Mutations in an antibody Fv modelled against a bacterial DUF3892 domain-containing protein

Target sequence: MEADYYIIAVHYKDSDDTTFIEKVKLYDASEKLRSVVVANIEDGQTVMTAVKGTDGKYYKGAVVNVVKIDGIKYIRTDKNSTKRDNLDKLPKY

Starting Fv: VH: QVQLQQSGPGLVKPSGTLSLTCAVSGASVSERFWWSWVRQSPGRGLEWIGGIRRSGRTDYSPSLKSRVTMSVDQPKNQFSLHLTSVTAADTAVYYCARRKTLRHYWGQGTLVTVSS VL: DIQLTQSPSSLSVSVGDRVTITCRASQAIFDNLAWYQQKPGKAPKLLLYAADKLESGVPSRFSGSGSGTDFTLTISSLQPEDFATYYCQHAQFGLFFGGGTKVEIK

Structure prediction before any mutation:
Amino acid sequence: MEADYYIIAVHYKDSDDTTFIEKVKLYDASEKLRSVVVANIEDGQTVMTAVKGTDGKYYKGAVVNVVKIDGIKYIRTDKNSTKRDNLDKLPKY
Amino acid sequence: QVQLQQSGPGLVKPSGTLSLTCAVSGASVSERFWWSWVRQSPGRGLEWIGGIRRSGRTDYSPSLKSRVTMSVDQPKNQFSLHLTSVTAADTAVYYCARRKTLRHYWGQGTLVTVSS
Amino acid sequence: DIQLTQSPSSLSVSVGDRVTITCRASQAIFDNLAWYQQKPGKAPKLLLYAADKLESGVPSRFSGSGSGTDFTLTISSLQPEDFATYYCQHAQFGLFFGGGTKVEIK
């Protein structure tokens, strides 16, 4: 599957509150606010993660989806219905 | 069958505005694609100019963004390019295209010459 | 920006030849690469996408390979209608084309 862009890291406004991601870092080192990522996915763009392997190289990860739970939108790569954003395996920055 | 029909003047004076329109048939500009413009010249080859989505959201080439605007007209099923302050370096064949990720469906092209 | 470098810039070849064109990305783009064919006076035509996926209606003599940074377009046996310029393209971070490879008659 081709992706429009790849997320490689996540940033939280408060590192002790990981319910919502504030912004993400892309493979090209640019950043997007969470709200922009949600809008892009809902407009039909494909967003994936990319994960850095032990060899220092990046590999394609999982598709990022918008999941609505009790009226709140979350960005997730898994099928879990936990009320939080979750782009598993991505480092924080 | 999807068709992209380009229209607009082929001659523009220096410092003027290049304006092109792409009329879509067999598909709708309200579909979730990038409605895009690409140009081609002997010196620069194929160069992406930018694209617009049905919402009006745009993505422009960094080298051109200060001079580019795009619009989408859903009732007329058209999208348009405006490039201001043109010089001879903007002489090129201009293509409109419907794009999903890597895949372009192209119009036939319009040669636009910037000349006195 | 992720630059695409094509080589060679031109080829002089004969009908029946096996043609190989390369495209190198300055940074890994996974399989986010397309190949286009363009004939004089015409819009580019999509040949392959996702590095190795053949577009509908494209002859099977065209094939693609590669992942990461190094990509190859191969024409197994060149036909008269294959004399054209070939471009690689990615759309991972913005949209960029390679400089092109002109395939012309020897």

The site combines the target's N-terminal residues, strand residues including Y6 and Y58 to K60, the loop at Y27 and D28, and the helix end and loop from E42 to Q45. Heavy-chain loops meet target E2 and E42 to Q45, while light-chain loops cover the tyrosines and K60. Numbering is sequential along each chain. All structures and outcomes are computed predictions, untested by experiment. The starting Fv is the first working design.

Round 1. It would seem that heavy-chain L to Q at position 102, with light-chain F to N at position 93, leaves predicted affinity about where it was. Q102 loses leucine's steady contact with target E2. N93 trades packing against target Y27 and D28 for a hydrogen bond to S30, while light-chain A28 and N32 lose their hydrogen bonds. The new bond may offset these losses. Neither mutation is kept.

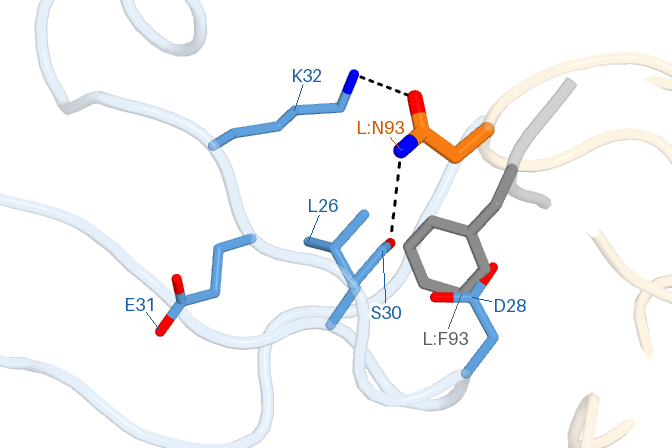
Light-chain F to N at position 93 near target D28 and S30, the old binder overlaid on the new pose, with old side chains gray, new ones orange and target residues blue. Each close-up shows one of several predicted models, with close polar atoms joined by dashes; a bond that most other predictions lack is treated as absent in the text.

Round 2. Following heavy-chain R to K at positions 53 and 54, with light-chain A to M at position 28, predicted binding is greatly reduced. Both arginines form salt bridges with target D43, and A28 lies against target Y27; the variant cannot be placed reliably. Lysine keeps the charge but may not reproduce arginine's broad hydrogen bonding, although methionine could also be responsible.

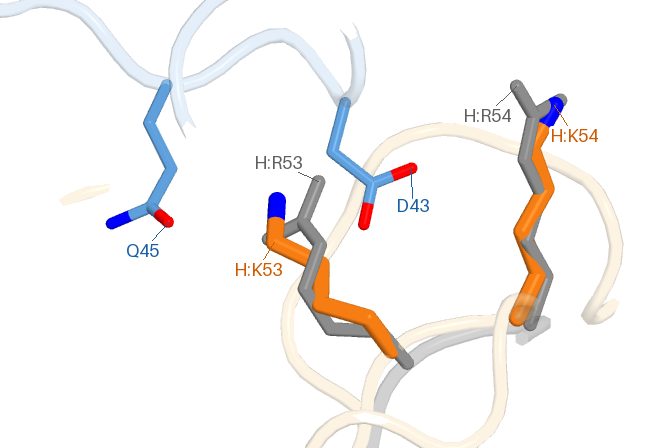
Heavy-chain R to K at positions 53 and 54, with target D43 and Q45.

Round 3. The variant with heavy-chain T to E at position 101, light-chain F to Y at position 30 and light-chain Y to K at position 49 is predicted to bind far more weakly than the working design. Its pose is uncertain. T101 touches target E2, which might repel a glutamate; F30 sits among target tyrosines, and framework Y49 only grazes E2. Their effects cannot be separated here.

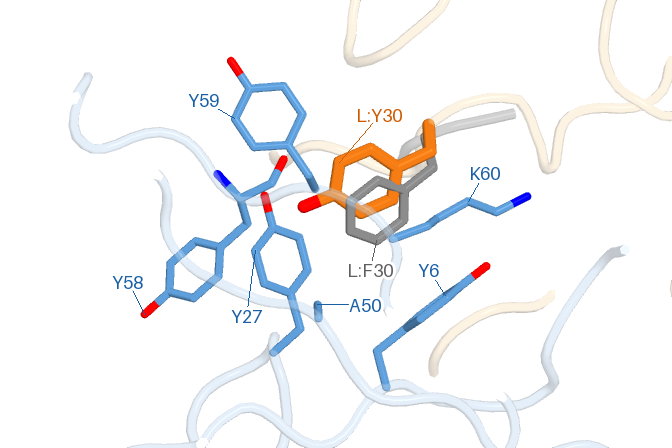
Light-chain F to Y at position 30, overlaid on the earlier pose, with target Y6, Y27 and Y58 to K60.

Round 4. Heavy-chain R to F at position 53 appears to leave modelled affinity much lower. In this CDR-H2 position, arginine engages both the carboxylate and the backbone of target D43. Phenylalanine offers neither charge nor side-chain hydrogen bonds, which probably explains why no dependable pose emerges.

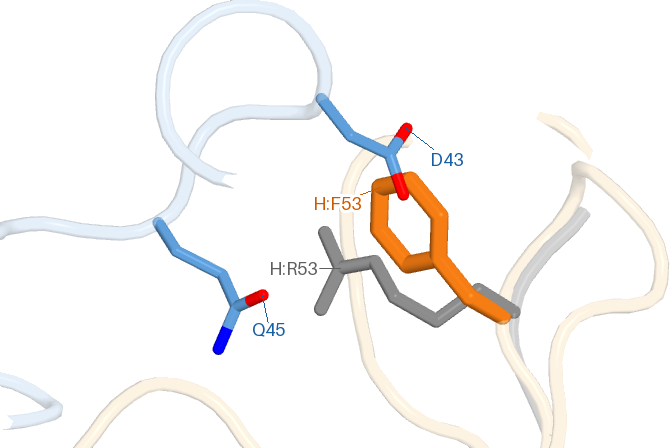
Heavy-chain R to F at position 53, overlaid on the earlier pose, with target D43 and Q45.

Round 5. After heavy-chain R to F at position 32, light-chain A to S at position 28 and light-chain D to K at position 31, expected binding is sharply reduced. The pose is unresolved. Phenylalanine cannot replace the hydrogen bond from R32 to the target E42 backbone, and D31 can no longer pair with target K60. Either could contribute, as could the serine beside target Y27.

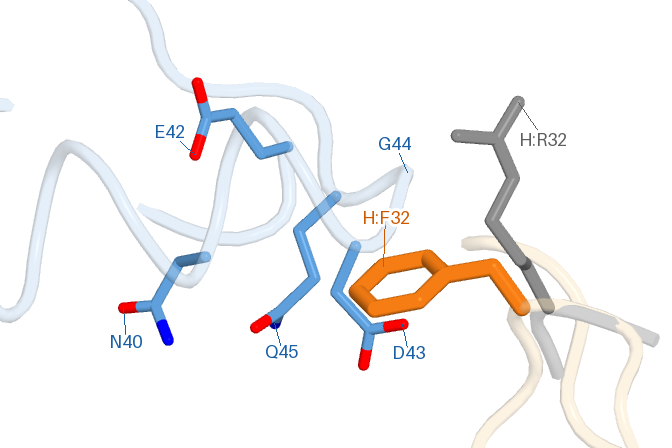
Heavy-chain R to F at position 32, overlaid on the earlier pose, with target E42, D43 and G44.

Round 6. The variant with light-chain D to S at position 31 has weaker predicted binding than the working design. The salt bridge to target K60 disappears, and serine makes no lasting contact in its place. A short, neutral side chain seems a poor substitute for the charge.

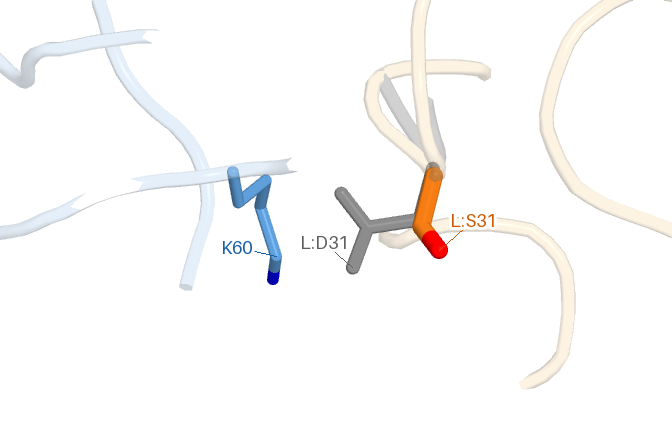
Light-chain D to S at position 31, with target K60.

Round 7. It would seem that light-chain F to W at position 30 and Q to W at position 92 leave computed affinity far lower. F30 nestles against target Y6, Y27, Y58, Y59 and K60, and Q92 also touches Y6. The variant has no credible placement, perhaps because one or both indoles crowd this surface.

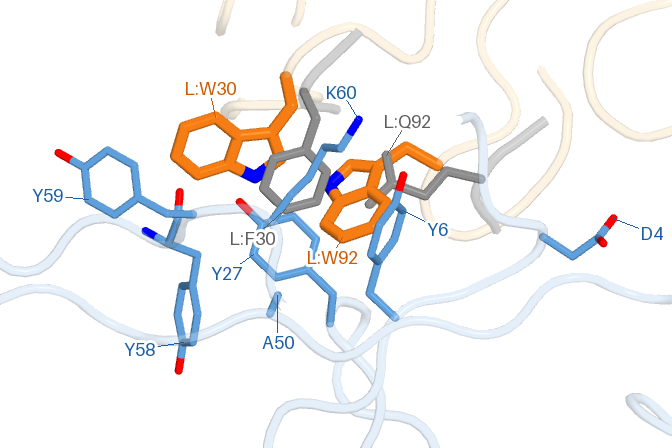
Light-chain tryptophan mutations at positions 30 and 92, overlaid on the earlier pose, with target Y6, Y27 and Y58.

Round 8. Following light-chain D to K at position 31 alone, predicted binding is reduced. A positive charge replaces the partner of target K60, and the pose becomes uncertain. Together with round 6, this suggests that the position needs an acid.

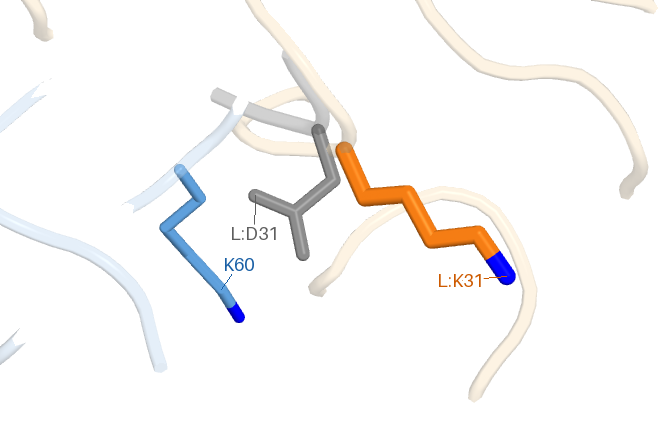
Light-chain D to K at position 31, with target K60.

Round 9. With light-chain A to I at position 28 and D to Y at position 31, modelled binding is far weaker than that of the working design. No trustworthy pose is found. The bridge to target K60 is again forfeited, and branched isoleucine may fit poorly where alanine meets target Y27.

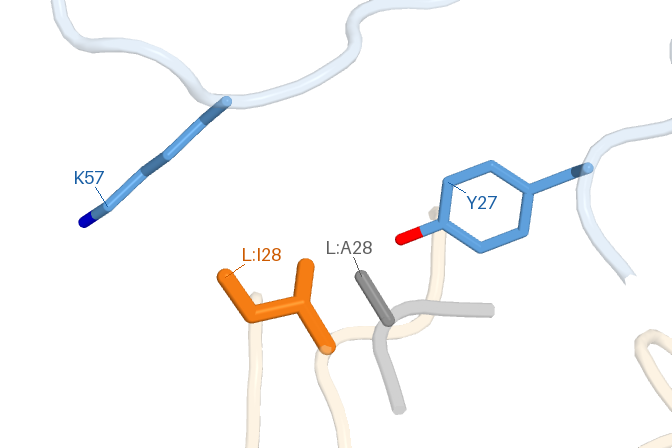
Light-chain A to I at position 28, with target Y27 and K57.

Round 10. Light-chain F to Y at position 30 alone appears to leave predicted affinity much lower. The variant cannot be positioned with confidence, although it adds only a hydroxyl. The tyrosine-lined hollow around F30 may lack room or a hydrogen-bonding partner for that group. This mutation could suffice to explain round 3.

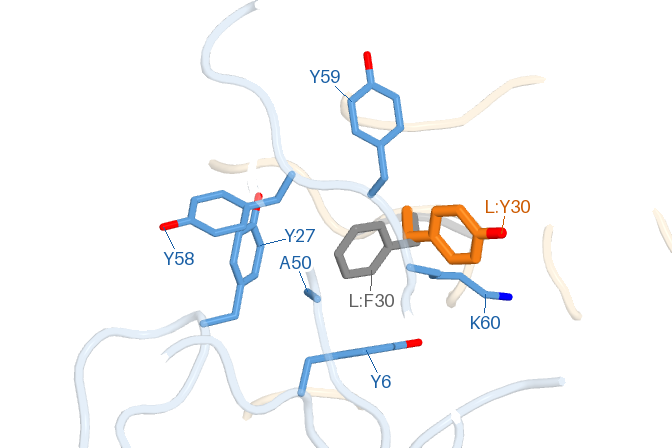
Light-chain F to Y at position 30, overlaid on the earlier pose, with target Y6, Y27, A50 and Y58 to K60.

Round 11. After heavy-chain L to K at position 102 and light-chain Q to Y at position 92, expected binding is greatly reduced. The original residues touch target E2 and Y6, respectively, and the new pose is unreliable. Lysine might seem suited to E2, so suspicion falls on the bulky ring at 92, as in round 7, but neither mutation is isolated.

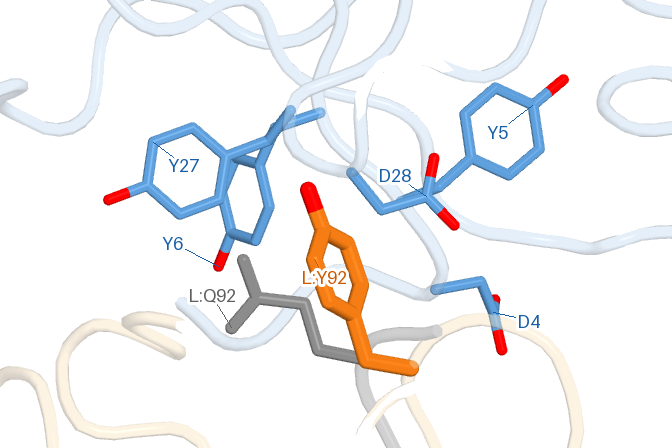
Light-chain Q to Y at position 92, with target D4, Y6 and Y27.

Round 12. The variant with light-chain A to S at position 28 has stronger predicted binding than the working design. Serine retains the backbone hydrogen bond to target Y27 but loses alanine's packing, so the contacts do not explain the gain. This variant becomes the working design.

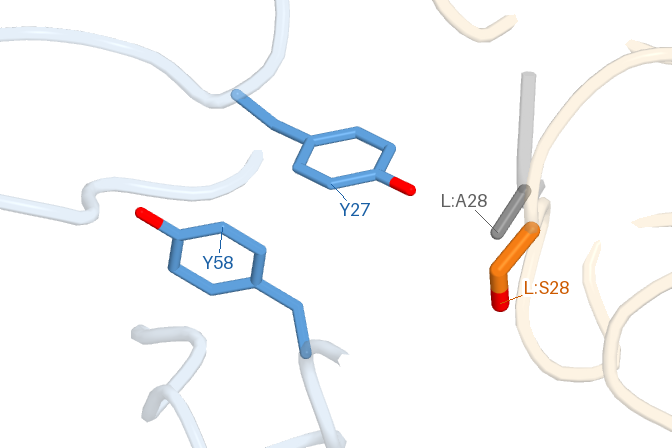
Light-chain A to S at position 28, with target Y27 and Y58.

Round 13. It would seem that light-chain N to E at position 32 and Y to A at position 49 leave modelled affinity higher. E32 keeps asparagine's hydrogen bond to the target A3 backbone, and adds a salt bridge to K60, a hydrogen bond to Y6 and packing around them. A49, like the tyrosine, only brushes target E2. Heavy-chain R103 now pairs with E2, and light-chain Q92 bonds to the A3 backbone. Glutamate's reach and charge plausibly help, though removing the tyrosine may matter too. Both mutations are carried forward.

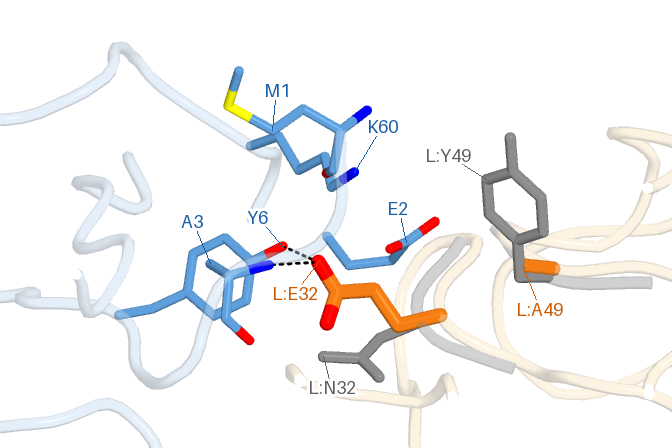
Light-chain N to E at position 32 and Y to A at position 49, with target E2, A3, Y6 and K60.

Round 14. Following heavy-chain R to H at position 32 and light-chain E to F at position 32, predicted binding is sharply reduced. The model settles on no pose. Phenylalanine cannot sustain glutamate's polar links to target A3, Y6 and K60, and histidine may be too short to reach the target E42 backbone.

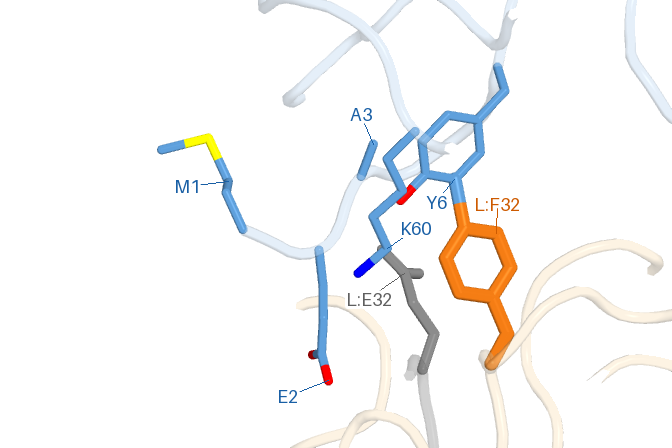
Light-chain E to F at position 32, with target A3, Y6 and K60.

Round 15. With heavy-chain R to K at position 32, heavy-chain L to Q at position 102 and light-chain S to A at position 28, computed binding is stronger than that of the working design. K32 preserves the hydrogen bond to target E42 and packing against D43 and G44. Q102 still touches target E2, and A28 still bonds to Y27. These unchanged contacts leave the gain unexplained. All three mutations are kept.

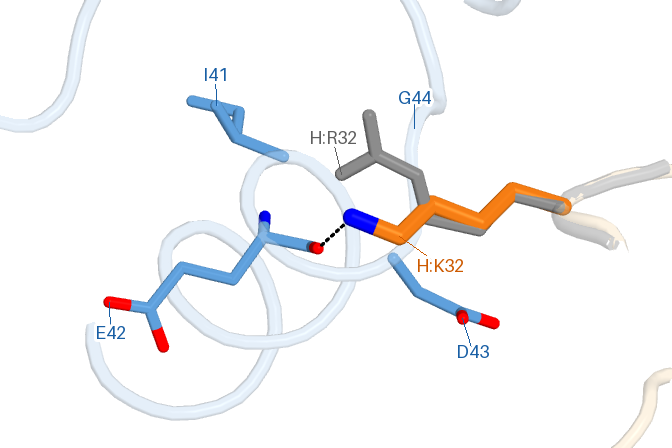
Heavy-chain R to K at position 32, with target E42, D43 and G44.

The round 15 variant is the best overall, with a confidently modelled interface and far stronger predicted binding than the starting Fv. It carries heavy-chain K32 and Q102 and light-chain E32 and A49.

Final Fv: VH: QVQLQQSGPGLVKPSGTLSLTCAVSGASVSEKFWWSWVRQSPGRGLEWIGGIRRSGRTDYSPSLKSRVTMSVDQPKNQFSLHLTSVTAADTAVYYCARRKTQRHYWGQGTLVTVSS VL: DIQLTQSPSSLSVSVGDRVTITCRASQAIFDELAWYQQKPGKAPKLLLAAADKLESGVPSRFSGSGSGTDFTLTISSLQPEDFATYYCQHAQFGLFFGGGTKVEIK

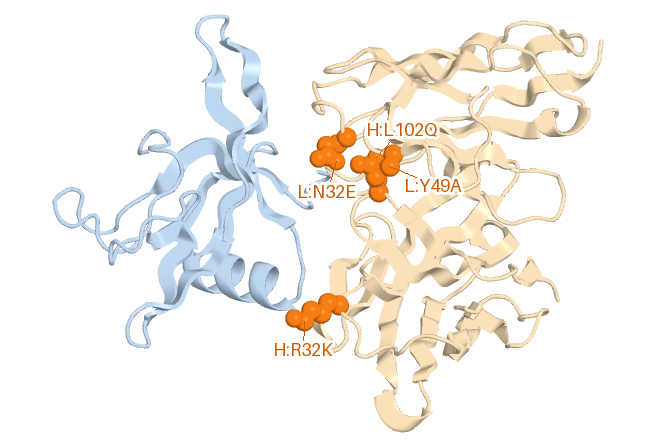
The final complex, with the target pale blue, the binder pale orange and side chains differing from the start as orange spheres.

The predictions favor a basic heavy-chain surface facing target E42 to Q45: arginines at 53, 54 and 57 around D43, K100 bonding to the G44 backbone, and lysine or arginine at 32. Heavy-chain T101, Q102 and R103 meet target E2. On the light chain, they favor phenylalanine at 30 among the target tyrosines, acids at 31 and 32 beside K60, and a small residue at 28. They argue against tyrosine at light-chain 30, loss of the acid at light-chain 31, and phenylalanine at heavy-chain 53. Large side chains at light-chain 28 and 92 also look unfavorable, although they appear only alongside other mutations.